Q: The target is the HTH-type transcriptional regulator KdgR from Enterobacteriaceae.

Target sequence: MANADLDKQPDSVSSVLKVFGILQALGEEREIGITELSQRVMMSKSTVYRFLQTMKTLGYVAQEGESEKYSLTLKLFELGARALQNVDLIRSADIQMREISRLTKETIHLGALDEDSIVYIHKIDSMYNLRMYSRIGRRNPLYSTAIGKVLLAWRDRDEVKQILEGVEYKRSTERTITSTEALLPVLDQVREQGYGEDNEEQEEGLRCIAGTGI

Starting minibinder sequence: MDELLKAFLKIYEAASKAYEKKNKDFGAAFIMYSKKKKKKKERWLIRQALAEAEAKRRRKRKKK

Computed backbone of the complex, before any changes:
Amino acid sequence: MANADLDKQPDSVSSVLKVFGILQALGEEREIGITELSQRVMMSKSTVYRFLQTMKTLGYVAQEGESEKYSLTLKLFELGARALQNVDLIRSADIQMREISRLTKETIHLGALDEDSIVYIHKIDSMYNLRMYSRIGRRNPLYSTAIGKVLLAWRDRDEVKQILEGVEYKRSTERTITSTEALLPVLDQVREQGYGEDNEEQEEGLRCIAGTGI
Amino acid sequence: MDELLKAFLKIYEAASKAYEKKNKDFGAAFIMYSKKKKKKKERWLIRQALAEAEAKRRRKRKKK
Repeated sequence: MANADLDKQPDSVSSVLKVFGILQALGEEREIGITELSQRVMMSKSTVYRFLQTMKTLGYVAQEGESEKYSLTLKLFELGARALQNVDLIRSADIQMREISRLTKETIHLGALDEDSIVYIHKIDSMYNLRMYSRIGRRNPLYSTAIGKVLLAWRDRDEVKQILEGVEYKRSTERTITSTEALLPVLDQVREQGYGEDNEEQEEGLRCIAGTGI
Repeated sequence: MDELLKAFLKIYEAASKAYEKKNKDFGAAFIMYSKKKKKKKERWLIRQALAEAEAKRRRKRKKK
């Protein structure tokens, strides 16, 4: 039975919203029990159970033995891999990203612009010092990441304003840029110097330098 | 420096191929590092390599 409290817009299909809500919650944990899951998605246990059983029958969800906890299977990854049409790019970039990590002793990310965010699609962890938790598939803001700045810097300013129109700027540190008006001059500097930086704007003590393939 | 520049240009080349096919917003690479006082010179070298790589990429586009 559909849960009307999850509807966001007139023509929304409630059960689809619930399916993806449950999938997102499963993606945040290695495994999760039905009680915690029902609380997180704000649905009754019986409703969540019916969705989980269907997802399990379809092969997208697994339930481990007697633990009664649920987790995602690799079947969802197979769908996501089709959406990522840049597998050849990742393979080609991997070799050079490893060399950059060796030369700099730093963690290297490869990211893509998707709507109003950066999605990391590949990562080489530093062999020497890992200071930041980052995950492939996680979204990060354009306005506070070095890579977001380089991806915006060479676009027309009207296009940049459009991309950022709905963005809610959140201050993560004292250095976070918190308005489009403040960001635009920074993008001008990125264009002139040829690289972007995140100078402790996401987390104190963390600095990033980025370039782009545009 | 030369090795670092070469590596950045190779990533750029791979990203350019991906752009040609579908997604012009792709192929950015970035380096994450913690605040460290003895990395000041290393940070400068990374900046210079990226700046030079970007300049070379732009010259190649103009020639086409």

A: Every structure and binding outcome here is a computed prediction, not a measurement.

Q: Tell me if making K22R and R57K together in the binder compromises binding.

A: Yes, predicted binding is compromised. Originally, K22 rests against target Q85, and R57 hydrogen-bonds to the backbone of target T212. Both replacements keep their positive charge, yet the candidate has no reliable placement, and neither can be blamed alone.

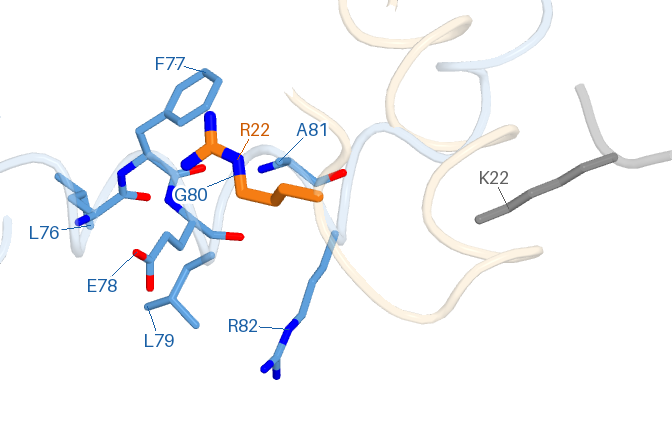
K22R overlaid on the earlier pose near target residues L76 to R82, with the old side chain gray, the new one orange and the target blue. Here and below, any dashes link polar atoms that lie close in one sampled model; the text counts only contacts that most of the models share.

Q: If you tried Y33V, what outcome would you anticipate?

A: Essentially no predicted change. The tyrosine only grazes the target around R207. Valine makes a backbone hydrogen bond with target T107 and nestles against M132, L206 and C208, for no net benefit. The starting design remains the current lead.

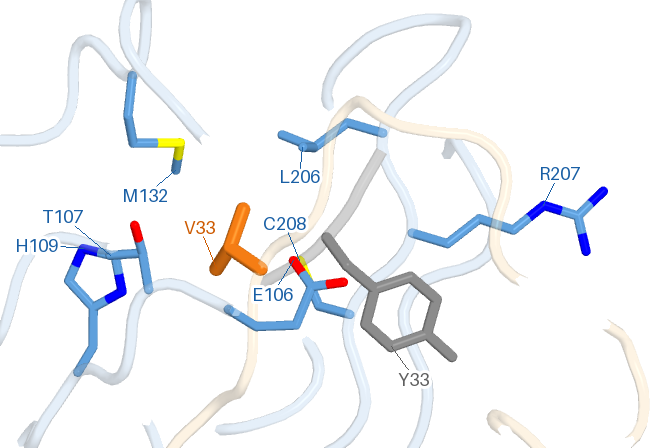
Y33V with target T107, M132, L206, R207 and C208.

Q: Does I46V weaken or strengthen the association?

A: Neither, in the model. Isoleucine in the binder's second helix touches target T104 and I209, while the shorter valine reaches only I209. New contacts elsewhere, including a hydrogen bond from binder E54 to target W154, may compensate. Valine is not kept.

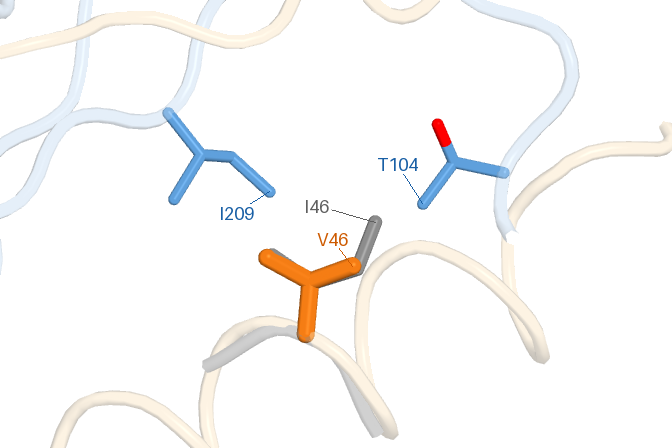
I46V beside target T104 and I209.

Q: Tell me if R47H compromises binding.

A: Yes, predicted binding falls sharply. R47 lies against target Y195 and I209 and forms a salt bridge with E197. Histidine is shorter and mostly uncharged, so it probably cannot maintain that pairing, though the complex is too uncertain to show its contacts.

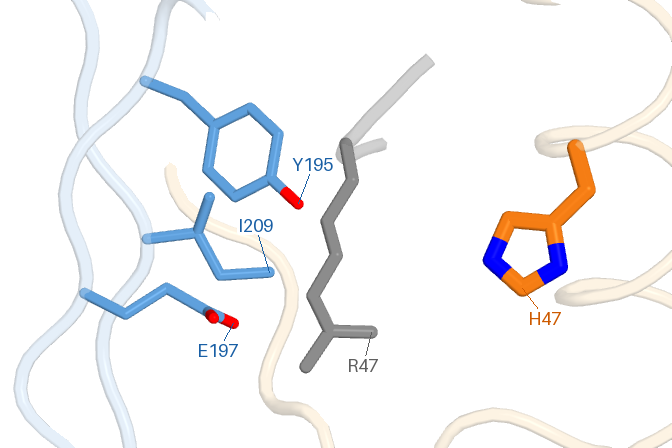
R47H overlaid on the earlier pose, with target Y195, E197 and I209.

Q: What would you anticipate from A28H with I31W?

A: A large predicted decline. Both sit in the binder's strand, where A28 brushes the target near G111 and I31 near I108. The candidate finds no dependable pose. Larger rings may crowd the neighbouring target strands, but the two effects cannot be separated.

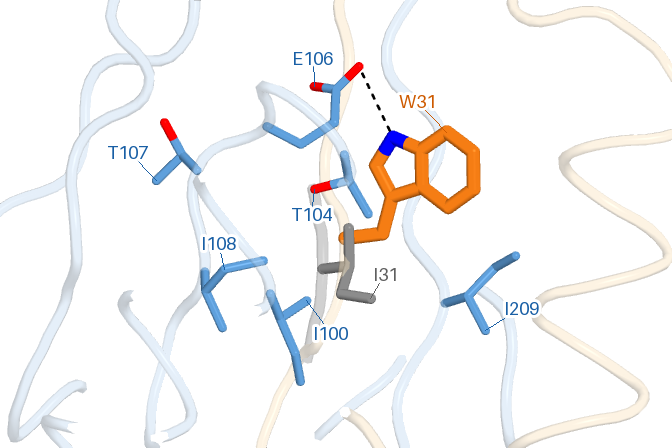
I31W among target I100, T104, I108 and I209.

Q: Does L50A weaken or strengthen the association?

A: The model says it weakens it. L50, in the second helix, leans on the ring of target Y195. Alanine presumably leaves too little hydrophobic surface to cover it, and the binder's placement becomes uncertain.

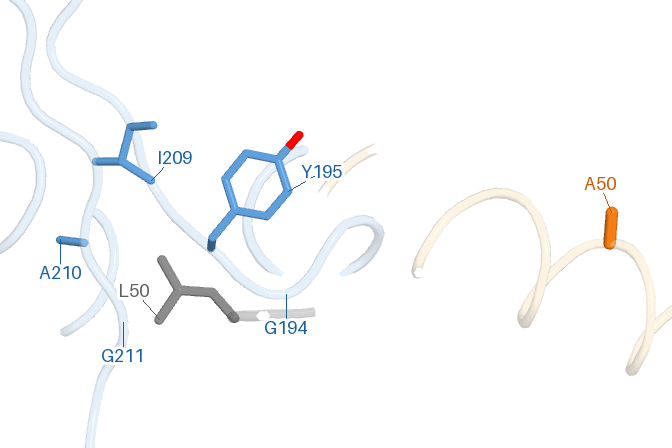
L50A overlaid on the earlier pose, near target Y195 and I209.

Q: Tell me if L4K with R43W compromises binding.

A: Yes, binding is predicted to suffer, with no trustworthy pose. L4, in the first helix, meets target I100, L103 and T104, a largely nonpolar patch that seems ill-suited to lysine. R43W removes a positive charge near target R207, but any relief is hidden in the combined result.

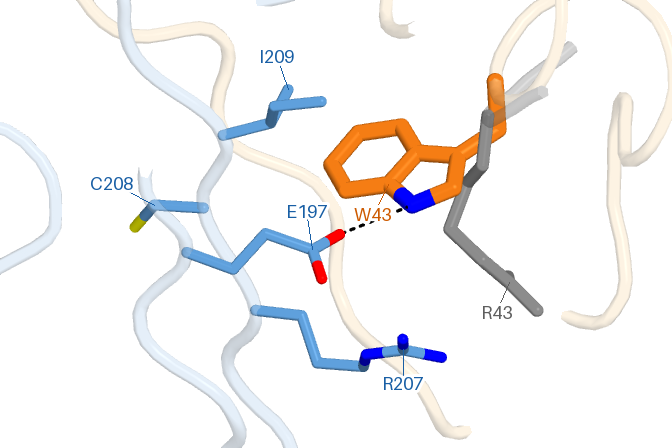
R43W near target E197, R207 and I209.

Q: If you tried A7N and I11S together, what would you expect?

A: A predicted decline. On the first helix, A7 touches target I100, and I11 touches Q96 and M97. Making this face polar plausibly costs hydrophobic packing, although the unresolved pose cannot show which replacement matters more.

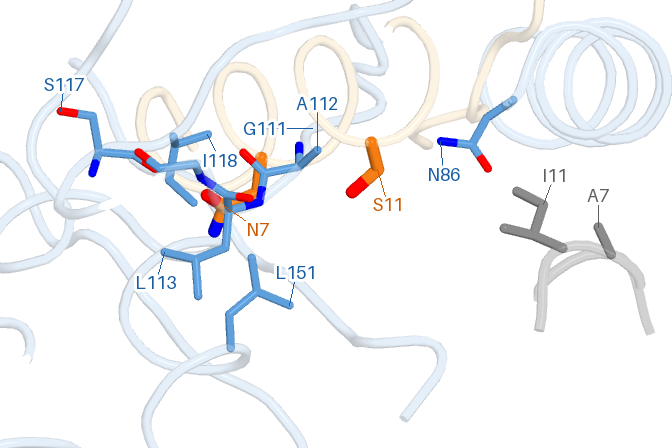
A7N and I11S overlaid on the earlier pose, with target N86, A112 and L113 among the residues drawn.

Q: Do K10P and R57E together weaken or strengthen the association?

A: They are predicted to weaken it, leaving no convincing pose. K10 sits against target Q96, and proline there could disrupt the first helix. Glutamate's side chain cannot donate R57's hydrogen bond to the target T212 backbone. Either could be responsible.

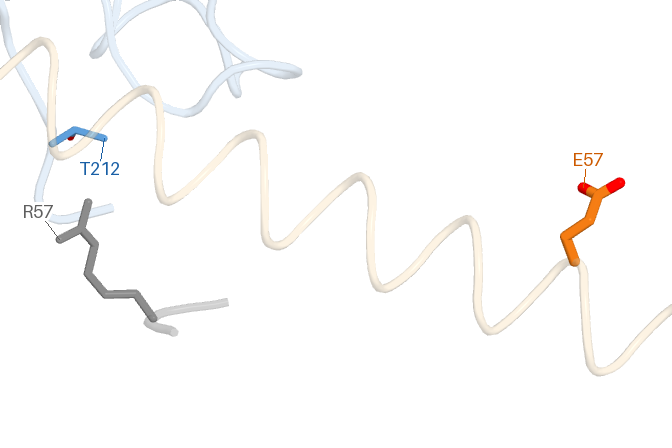
R57E overlaid on the earlier pose, beside target T212.

Q: Tell me if I11L compromises binding.

A: It doesn't; it strengthens predicted binding. Isoleucine touches target Q96 and M97, whereas leucine reaches A93, M97 and I100. Its different branching seems to fit this nonpolar helical surface better. This candidate becomes the current lead.

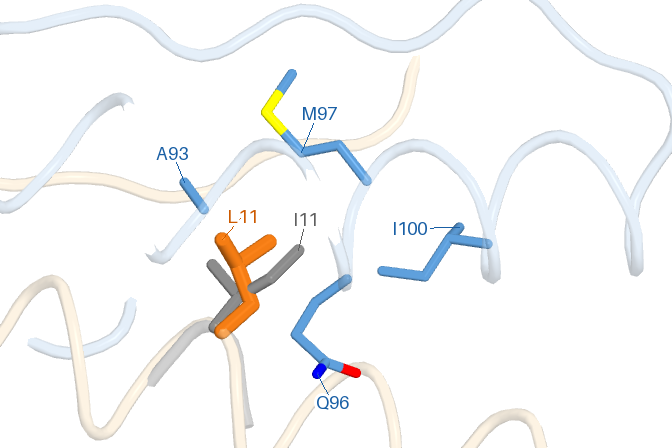
I11L against target A93, Q96, M97 and I100.

Q: What would you anticipate from adding F30E?

A: A predicted improvement. Phenylalanine in the binder's strand makes only glancing contact. Glutamate hydrogen-bonds to target H109 through both backbone and side chain, and fits against I147, C208 and A210. Giving the histidine a polar partner may help seat the strand. F30E joins I11L in the current lead.

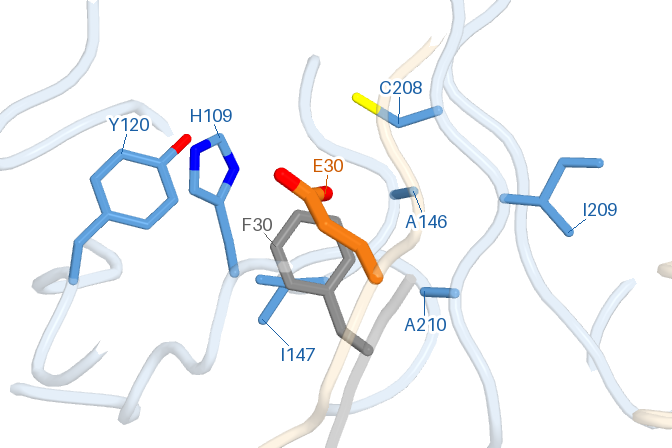
F30E with target H109, Y120, I147, C208 and A210.

Q: Do D25R and A29V together weaken or strengthen the association?

A: They strengthen it in the model. In the binder's loop, D25 touches target G213 and I214 and bonds through its backbone to R155. Arginine gives up the R155 and I214 contacts, keeps a hydrogen bond to the G213 backbone and lies against W154. V29 retains alanine's backbone bond to target G211 and adds hydrophobic contact with M97 and L110. Either could help, and both are carried forward.

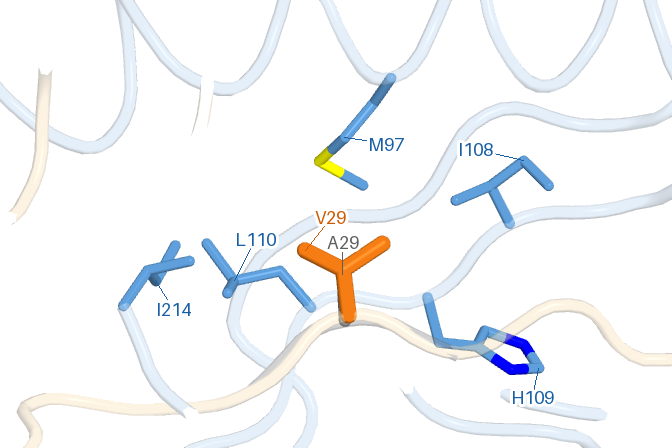
A29V near target M97, I108 and L110.

Q: Tell me if Y33D compromises binding.

A: Yes, predicted binding drops. In the current lead, Y33 lies against target E106, R207 and I209. Aspartate keeps the backbone bond to R207 and gains a salt bridge with it, but loses the I209 contact and brings negative charge near E106. Since valine was tolerated earlier, charge or lost nonpolar surface seems a likelier cause than the missing ring. Tyrosine stays.

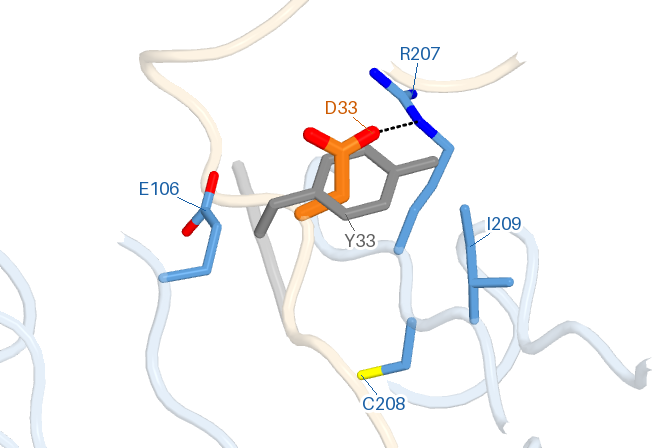
Y33D with target E106, R207 and I209.

Q: If you tried A15I, what outcome would you anticipate?

A: A large predicted improvement. Alanine in the first helix touches target I214, while isoleucine reaches L110, probably filling a hydrophobic space over the target's sheet. Nearby, binder L11 regains target M97, and binder Y12 settles against G211 and G213. The current lead takes on A15I.

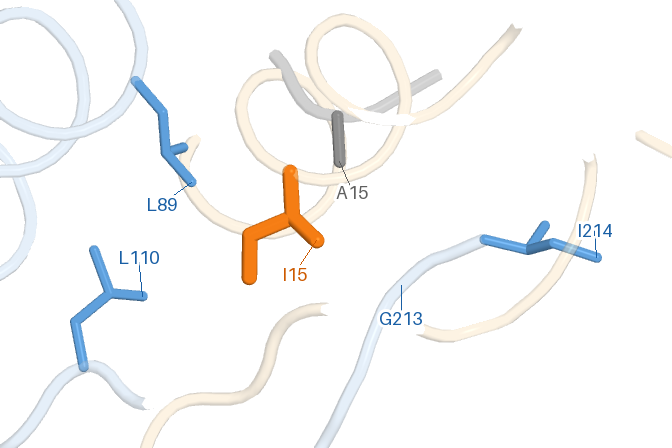
A15I with target L89, L110, G213 and I214.

Q: Do M32D and K39Q together weaken or strengthen the association?

A: They weaken it greatly, by prediction. M32, in the binder's strand, contacts target H109, M132, L206 and C208. Aspartate keeps the backbone bond to T107 but, of those four, touches only C208. Binder E30 also loses its side-chain bond to target H109. Position 39, in a loop, has no stable target contact either way, so suspicion falls on M32D, though it is not tested alone. Neither is kept.

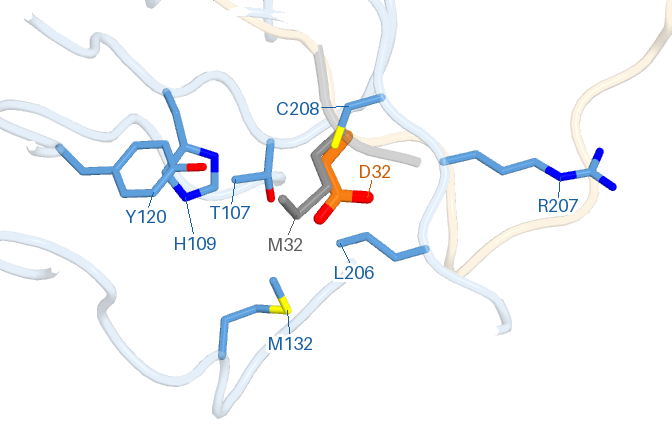
M32D among target T107, H109, M132, L206 and C208.

Q: Which design is best overall?

A: The one carrying I11L, A15I, D25R, A29V and F30E. It has a confidently modelled interface and far better predicted binding than the start.

Final sequence: MDELLKAFLKLYEAISKAYEKKNKRFGAVEIMYSKKKKKKKERWLIRQALAEAEAKRRRKRKKK

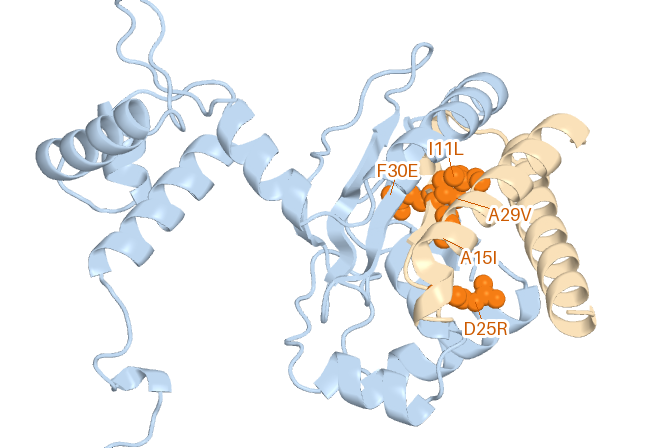
The final complex, with the target pale blue, the binder pale orange and the side chains that differ from the start as orange spheres.

Q: What does this target want from a binder?

A: The predictions favor a binder strand, residues 27 to 33, whose backbone pairs with two target stretches, T107 to G111 and R207 to G211. Along it, they favor glutamate at 30 for target H109 and Y120, and probably methionine at 32 for target M132 and L206.

On the first helix, they favor hydrophobic side chains: L11 against target A93 and M97, I15 against L110, and probably L4 and A7 around I100. On the second, they favor R47's long, positive side chain for target E197, and L50's bulk over Y195. Binder R25 and V29 are supported only as a pair, while positions 33 and 46 tolerate valine in the starting design.

The predictions argue against histidine at 47, alanine at 50 and aspartate at 33, despite its salt bridge. Paired replacements suggest, less firmly, avoiding polar or charged residues at 4, 7, 11 and 32, large rings at 28 and 31, proline at 10, and the loss of arginine at 57.